Tuning a nanobody against an acyl carrier-related protein

The target was an acyl carrier-related protein from a Ruminiclostridium peptide maturation system, possibly a single domain of it.

Target sequence: MEHIENRLDDIFKKRFGIEMSPIKEAVRDKKLLGQEFGMPPRDLLYLFFDVEEKFSIKIPQEAVASGEFSTYDGICKIIDNELRNE

Starting nanobody: EVKLVESGGGLVQPGGSLRLSCAASGSTIRKYIMGWYRQTPGKQRDLVADISRLGSTLYGDSVKGRFTISRDNTKNTVYLQMNSLKPEDTAVYYCYGFRGVDLRYWGQGTQVTVSS

In silico complex, binder last:
């Protein structure tokens, strides 16, 4: 996961100005749109497209529909699965 | 199944340049995120740079603007161009390939020493 987290954290820094490292352990399993993180819904859309571009993957619709693309950890699992799948 | 072999390390004076190469065998690197970490004795490995299969790069803060990662899928090789080298860049540099947590490969490392 370290390789995935390094690149994902860079997305948060560059897109949103958020340094994940000091807060990650407190928020990694929390809903990004929830109170603990407080991401506005528009920013989640930017995050989706940046993840696809920066990792060179296509996020499957079922991963979004199942709610996996809603937490830091869920996004890491999606990325891991898609890198293996092509 | 992917074997990674680094080369191009050595001794260089401050301000100098080196180009590291990482030759892969066993499988093509085309689908892998490829990159470099470095480690000094007694310290944790630091990310130097990595590059996605379509060319999106990531750099560690201490090397931005001085180092450039690239890949040549036809030669199955990844490069790290290191310019404006400083004594703080002295480390063993490890190539890695990553295609998910179960498909991670590391090279044996190449020493880079920056000293007067």

The site comprised the target's first helix, including His3 and Arg7, a stretch from Glu53 to Ser56, and the chain's end, from Asp80 to Glu86. Residues are numbered sequentially along each chain, without an antibody scheme. Every structure and binding effect described here was computed rather than measured. Each step mutated the nanobody and was compared with the template, the best design so far.

The Ile51→Leu/Tyr96→Leu/Arg99→Tyr variant was predicted to bind far worse. Ile51 in CDR2 had grazed target Arg7. In CDR3, Tyr96 had rested against target His3, and Arg99 had hydrogen-bonded to the backbone of target Leu83 and Arg84. No reliable pose emerged, and no single mutation could be blamed.

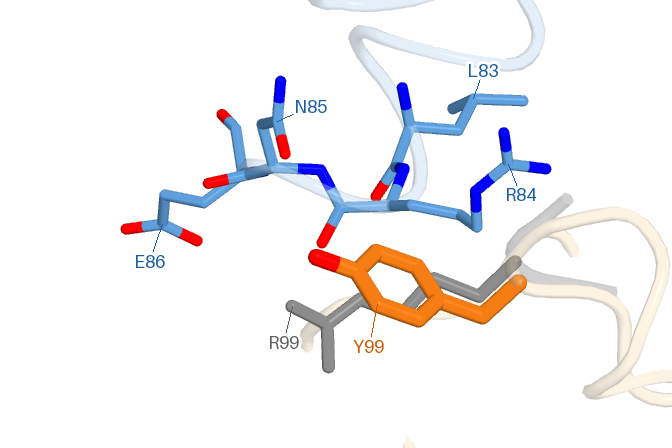
Arg99→Tyr overlaid on the template's pose near target Leu83 to Glu86, with the old side chain gray, the new one orange and the target's residues blue. These views use one predicted model apiece and draw its polar contacts as dashes; the discussion ignores those that don't recur across predictions.

With Tyr96→Leu/Arg104→Ala, the modelled complex weakened greatly and had no dependable pose. Both CDR3 residues had bordered target His3, Arg104 only marginally. Recurring Leu96 was a suspect, though it was never tested alone.

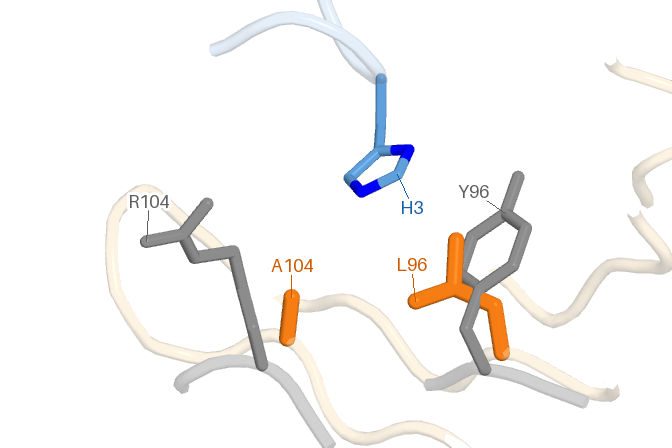
Tyr96→Leu/Arg104→Ala beside target His3.

For Tyr96→Thr, predicted binding was about unchanged. Threonine's hydroxyl made a hydrogen bond to target His3 in place of the ring's packing, so an aromatic residue appeared unnecessary here. The starting design remained the template.

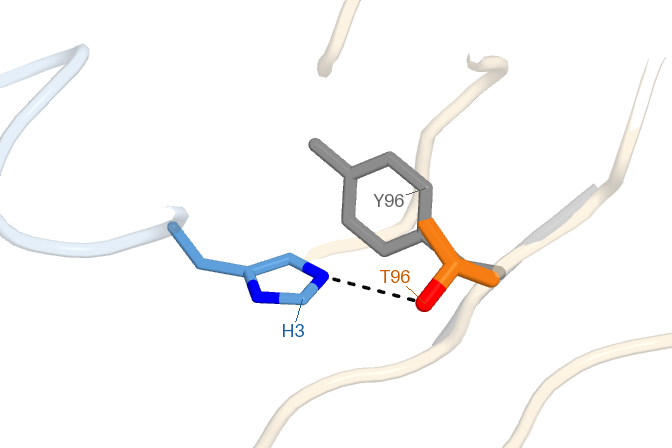
Tyr96→Thr beside target His3.

Put simply, Arg99→Glu made the binder stick far less tightly in the prediction. No credible pose remained. Glutamate cannot donate arginine's hydrogen bonds to backbone carbonyls, and its charge was probably unwelcome near target Glu86.

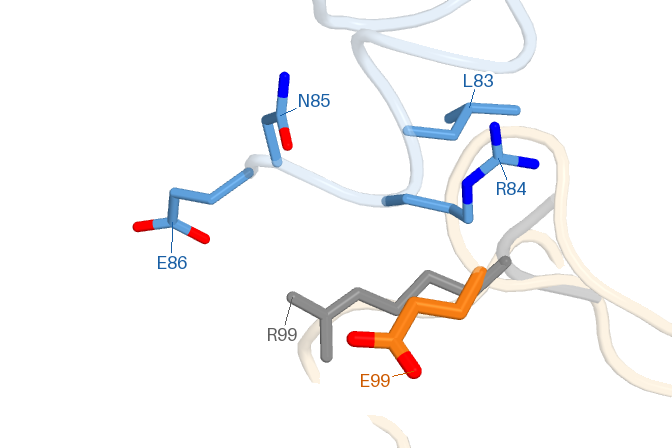
Arg99→Glu overlaid on the template's pose near target Leu83 to Glu86.

The Ser52→Thr variant was predicted to bind better and became the template. This CDR2 residue kept its hydrogen bond to target Ser56 and now also packed against target Phe55, plausibly through the added methyl group. Nearby, binder Ser56 gained a hydrogen bond to the backbone of target Lys54.

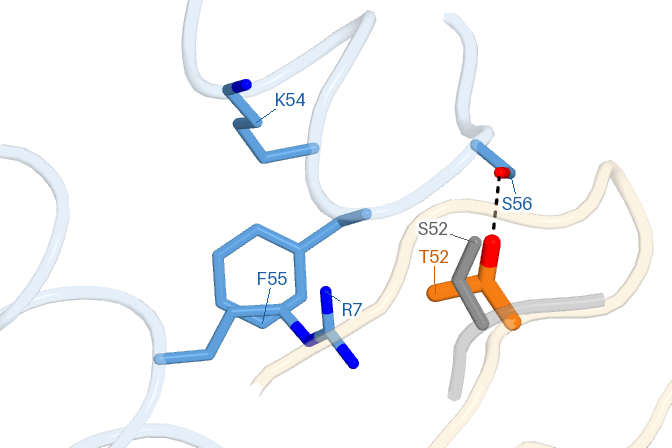
Ser52→Thr among target Arg7, Lys54, Phe55 and Ser56.

Owing to Arg99→Lys/Asp102→Glu, the modelled complex strengthened, and both mutations were carried forward. In the template, Arg99 had bonded to the backbone of target Leu83 and Glu86, and lysine added that of Arg84. Glu102, also in CDR3, kept aspartate's packing and salt bridge with target Arg84. Neither mutation could claim the gain alone.

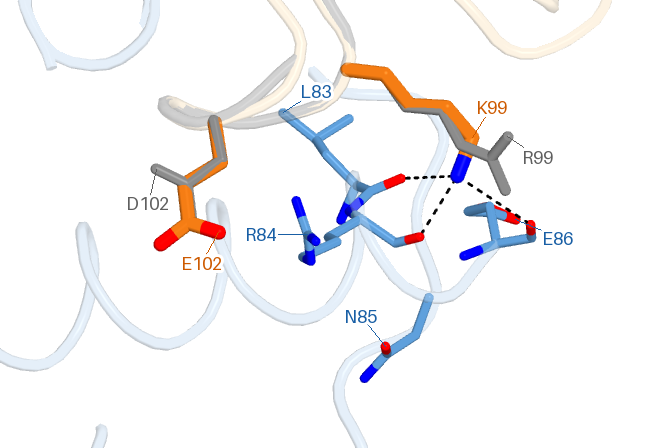
Arg99→Lys/Asp102→Glu near target Leu83 to Glu86.

With Arg53→Leu, predicted binding suffered heavily. This CDR2 arginine had formed a salt bridge with target Glu86 and a hydrogen bond to the backbone of target Ser56. Leucine merely leaned on that serine, suggesting that a greasy contact was a poor substitute for the polar ones.

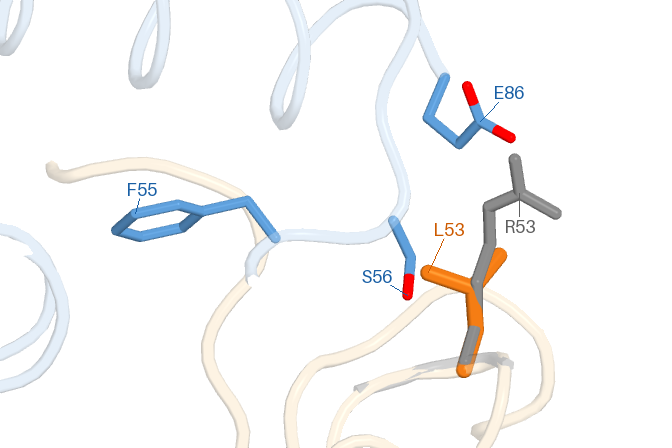
Arg53→Leu near target Phe55, Ser56 and Glu86.

Arg53→Tyr/Phe98→Leu left the binder with a far looser predicted grip and no trustworthy pose. The pair removed the positive charge facing target Glu86 and the CDR3 ring that had nestled against target His3, Ile4 and Leu83. Either loss could have mattered.

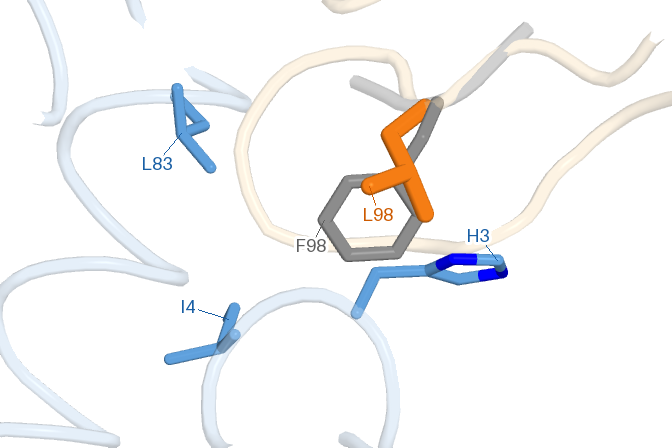
Phe98→Leu overlaid on the template's pose near target His3, Ile4 and Leu83.

The Thr52→Val/Glu102→Asp variant was expected to bind worse. Valine, threonine's shape without the hydroxyl, touched target Arg7, Lys54 and Phe55 but lost the hydrogen bond to target Ser56. The shorter Asp102 kept the salt bridge with target Arg84 but not the packing. Both changes may have contributed.

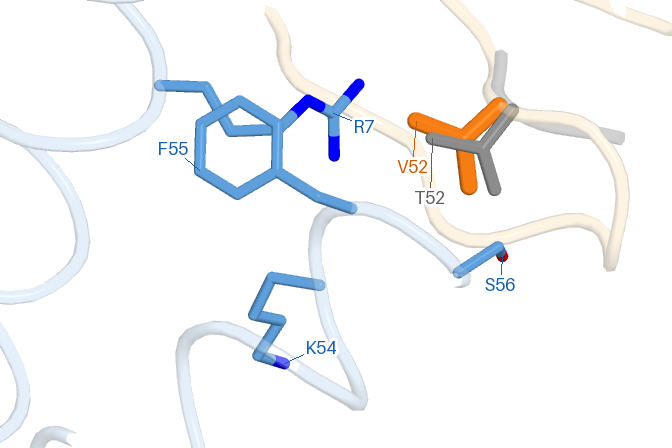
Thr52→Val among target Arg7, Lys54, Phe55 and Ser56.

After Val101→Lys, the modelled complex held about as before, and the template stayed. This CDR3 position lost contact with target Met1 but kept its packing and backbone hydrogen bond with target Asp80. A bond made through the main chain may explain the tolerance.

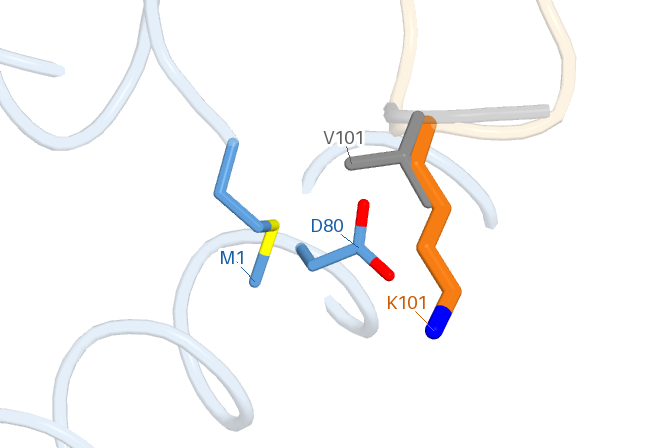
Val101→Lys near target Met1 and Asp80.

For Asp50→Thr/Lys99→Asp, computed binding fell sharply, and no pose could be trusted. Asp50 in CDR2 had formed a salt bridge with target Arg7, which neutral threonine could not replace. An acid at 99 echoed the earlier glutamate and might have explained the drop by itself.

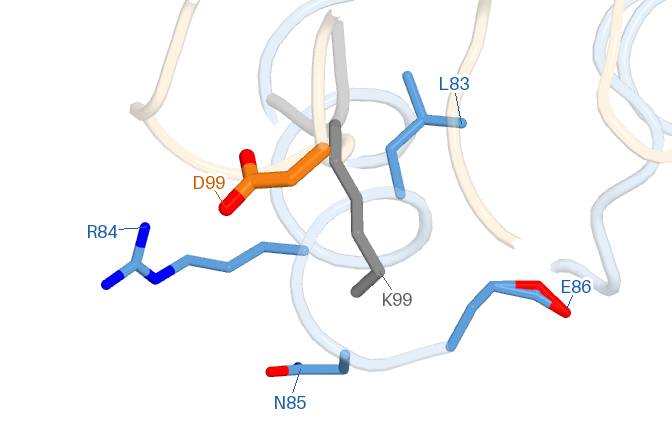
Lys99→Asp overlaid on the template's pose near target Leu83 to Glu86.

Arg53→Pro/Lys99→Ile made the binder stick far less tightly in the model, again without a reliable pose. Neither new side chain could pair with target Glu86 or donate hydrogen bonds to the target's backbone, and proline may also have distorted CDR2.

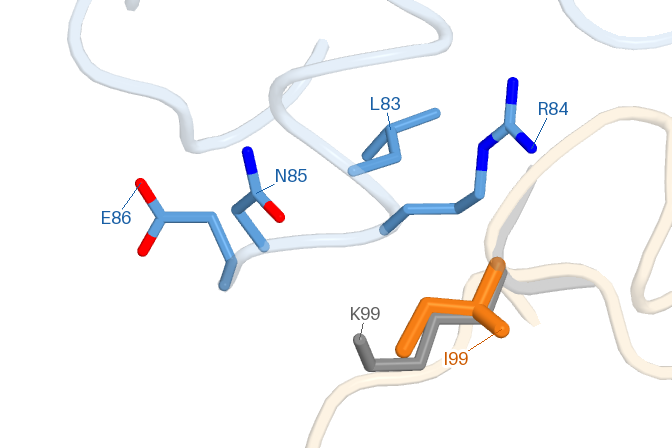
Lys99→Ile near target Leu83 to Glu86.

The Thr57→Ile/Lys99→Arg variant was predicted to bind about equally and was not kept. Position 57 in CDR2 only brushed target Arg7 either way. Arginine matched lysine's bonds to the backbone of target Leu83, Arg84 and Glu86, suggesting that either base could serve.

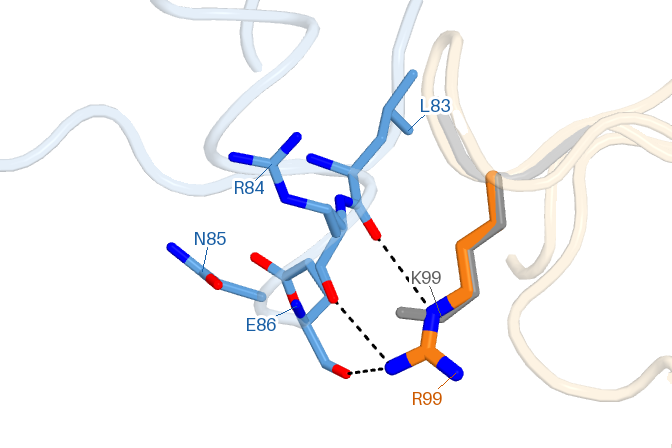
Lys99→Arg near target Leu83 to Glu86.

With Ser56→Pro in the binder's CDR2, the computed complex stayed about as stable, leaving the template unchanged. Proline lost serine's other hydrogen bonds to target Arg7 and Lys54 but kept the backbone bond to Arg7 and the packing against Lys54. The hydroxyl seemed dispensable.

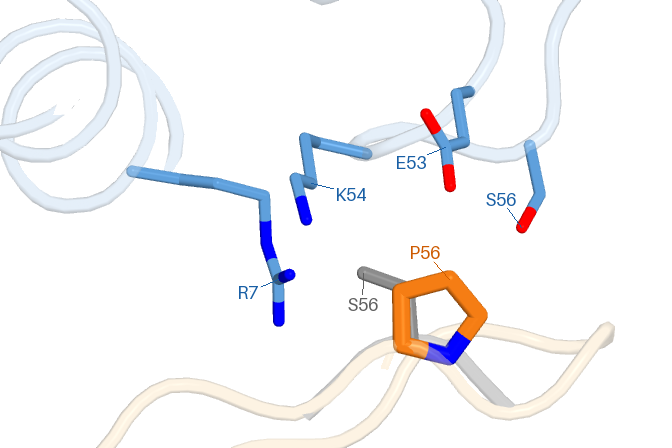
Binder Ser56→Pro near target Arg7, Glu53, Lys54 and Ser56.

For Ile33→Val/Phe98→Tyr, predicted binding suffered greatly, with no convincing pose. Ile33 in CDR1 and Phe98 had both pressed against target Leu83. Trimming one and adding a hydroxyl to the other may have spoiled a close hydrophobic fit.

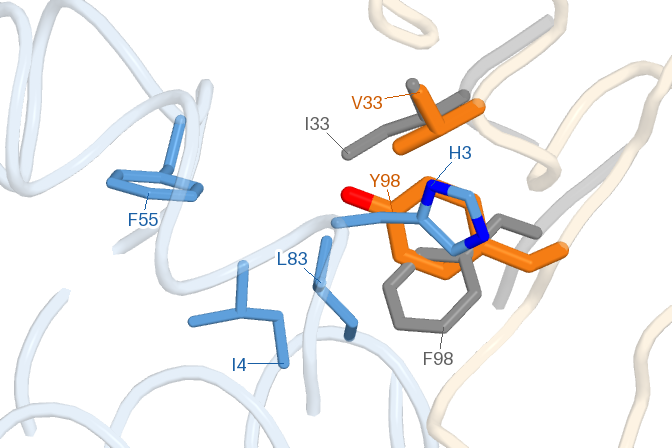
Ile33→Val/Phe98→Tyr near target His3, Ile4, Phe55 and Leu83.

Put simply, Arg53→Lys/Ser56→Asn made the binder stick more tightly in the prediction, and this became the template. Lysine kept the salt bridge with target Glu86 and traded the hydrogen bond to target Ser56 for packing against both residues. Asparagine kept the bonds to target Arg7 but lost the one to the backbone of target Lys54. Binder Glu102 also lost its salt bridge with target Arg84, so the contacts did not readily explain the gain.

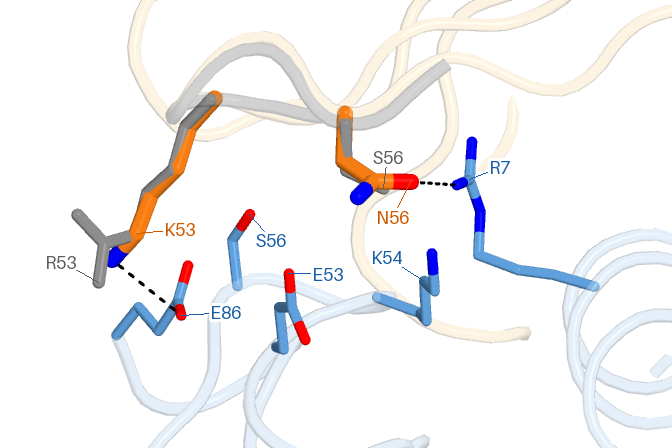
Binder Arg53→Lys/Ser56→Asn near target Arg7, Lys54, Ser56 and Glu86.

The Leu54→Arg/Tyr96→Thr/Arg104→Glu variant was predicted to bind better, and all three mutations were kept. Arg54 in CDR2 lay against target Ser56 as leucine had, and Thr96 still touched target His3. Whereas Arg104 had made no lasting contact, glutamate packed against His3 and hydrogen-bonded to it. That bond was a plausible contributor, although it was not isolated.

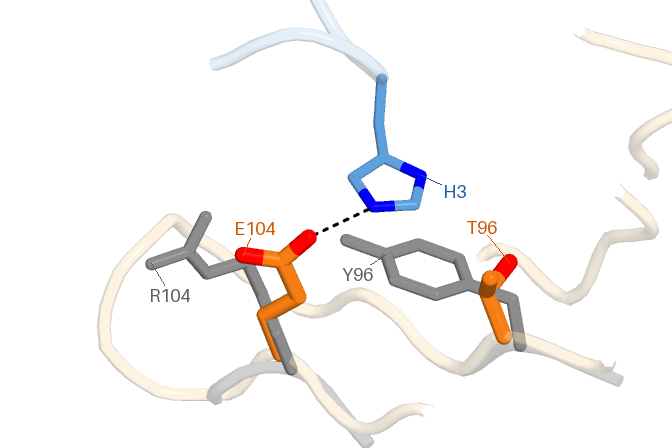
Tyr96→Thr/Arg104→Glu beside target His3.

This last variant was the best overall, with a confidently modelled interface and far better predicted binding than the start. It carried Ser52→Thr/Arg53→Lys/Leu54→Arg/Ser56→Asn/Tyr96→Thr/Arg99→Lys/Asp102→Glu/Arg104→Glu.

Final nanobody: EVKLVESGGGLVQPGGSLRLSCAASGSTIRKYIMGWYRQTPGKQRDLVADITKRGNTLYGDSVKGRFTISRDNTKNTVYLQMNSLKPEDTAVYYCTGFKGVELEYWGQGTQVTVSS

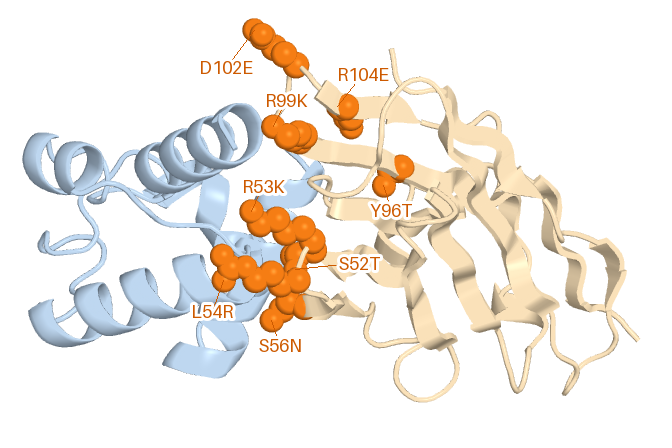
The final complex, with the target pale blue, the binder pale orange and the side chains that differ from the start as orange spheres.

The predictions favored lysine or arginine at binder positions 53 and 99, the first pairing with target Glu86 and the second donating hydrogen bonds to the backbone at the chain's end. At 52 they favored threonine, which offered a hydroxyl to target Ser56 and packing to target Phe55. The best design also placed binder Thr96 and Glu104 against target His3 and binder Asn56 against target Arg7, though these gains came only in combinations.

Binder Ile33 and Phe98 against target Leu83, and binder Asp50 opposite target Arg7, looked worth preserving, but none was tested alone. Framework residues Tyr37, Arg45, Leu47 and Asp61 met the target's first helix and were never varied, while positions 56, 57 and 101 tolerated the changes tried. The predictions argued most clearly against an acid at 99 or leucine at 53, and more tentatively against other uncharged residues at either position or leucine at 96.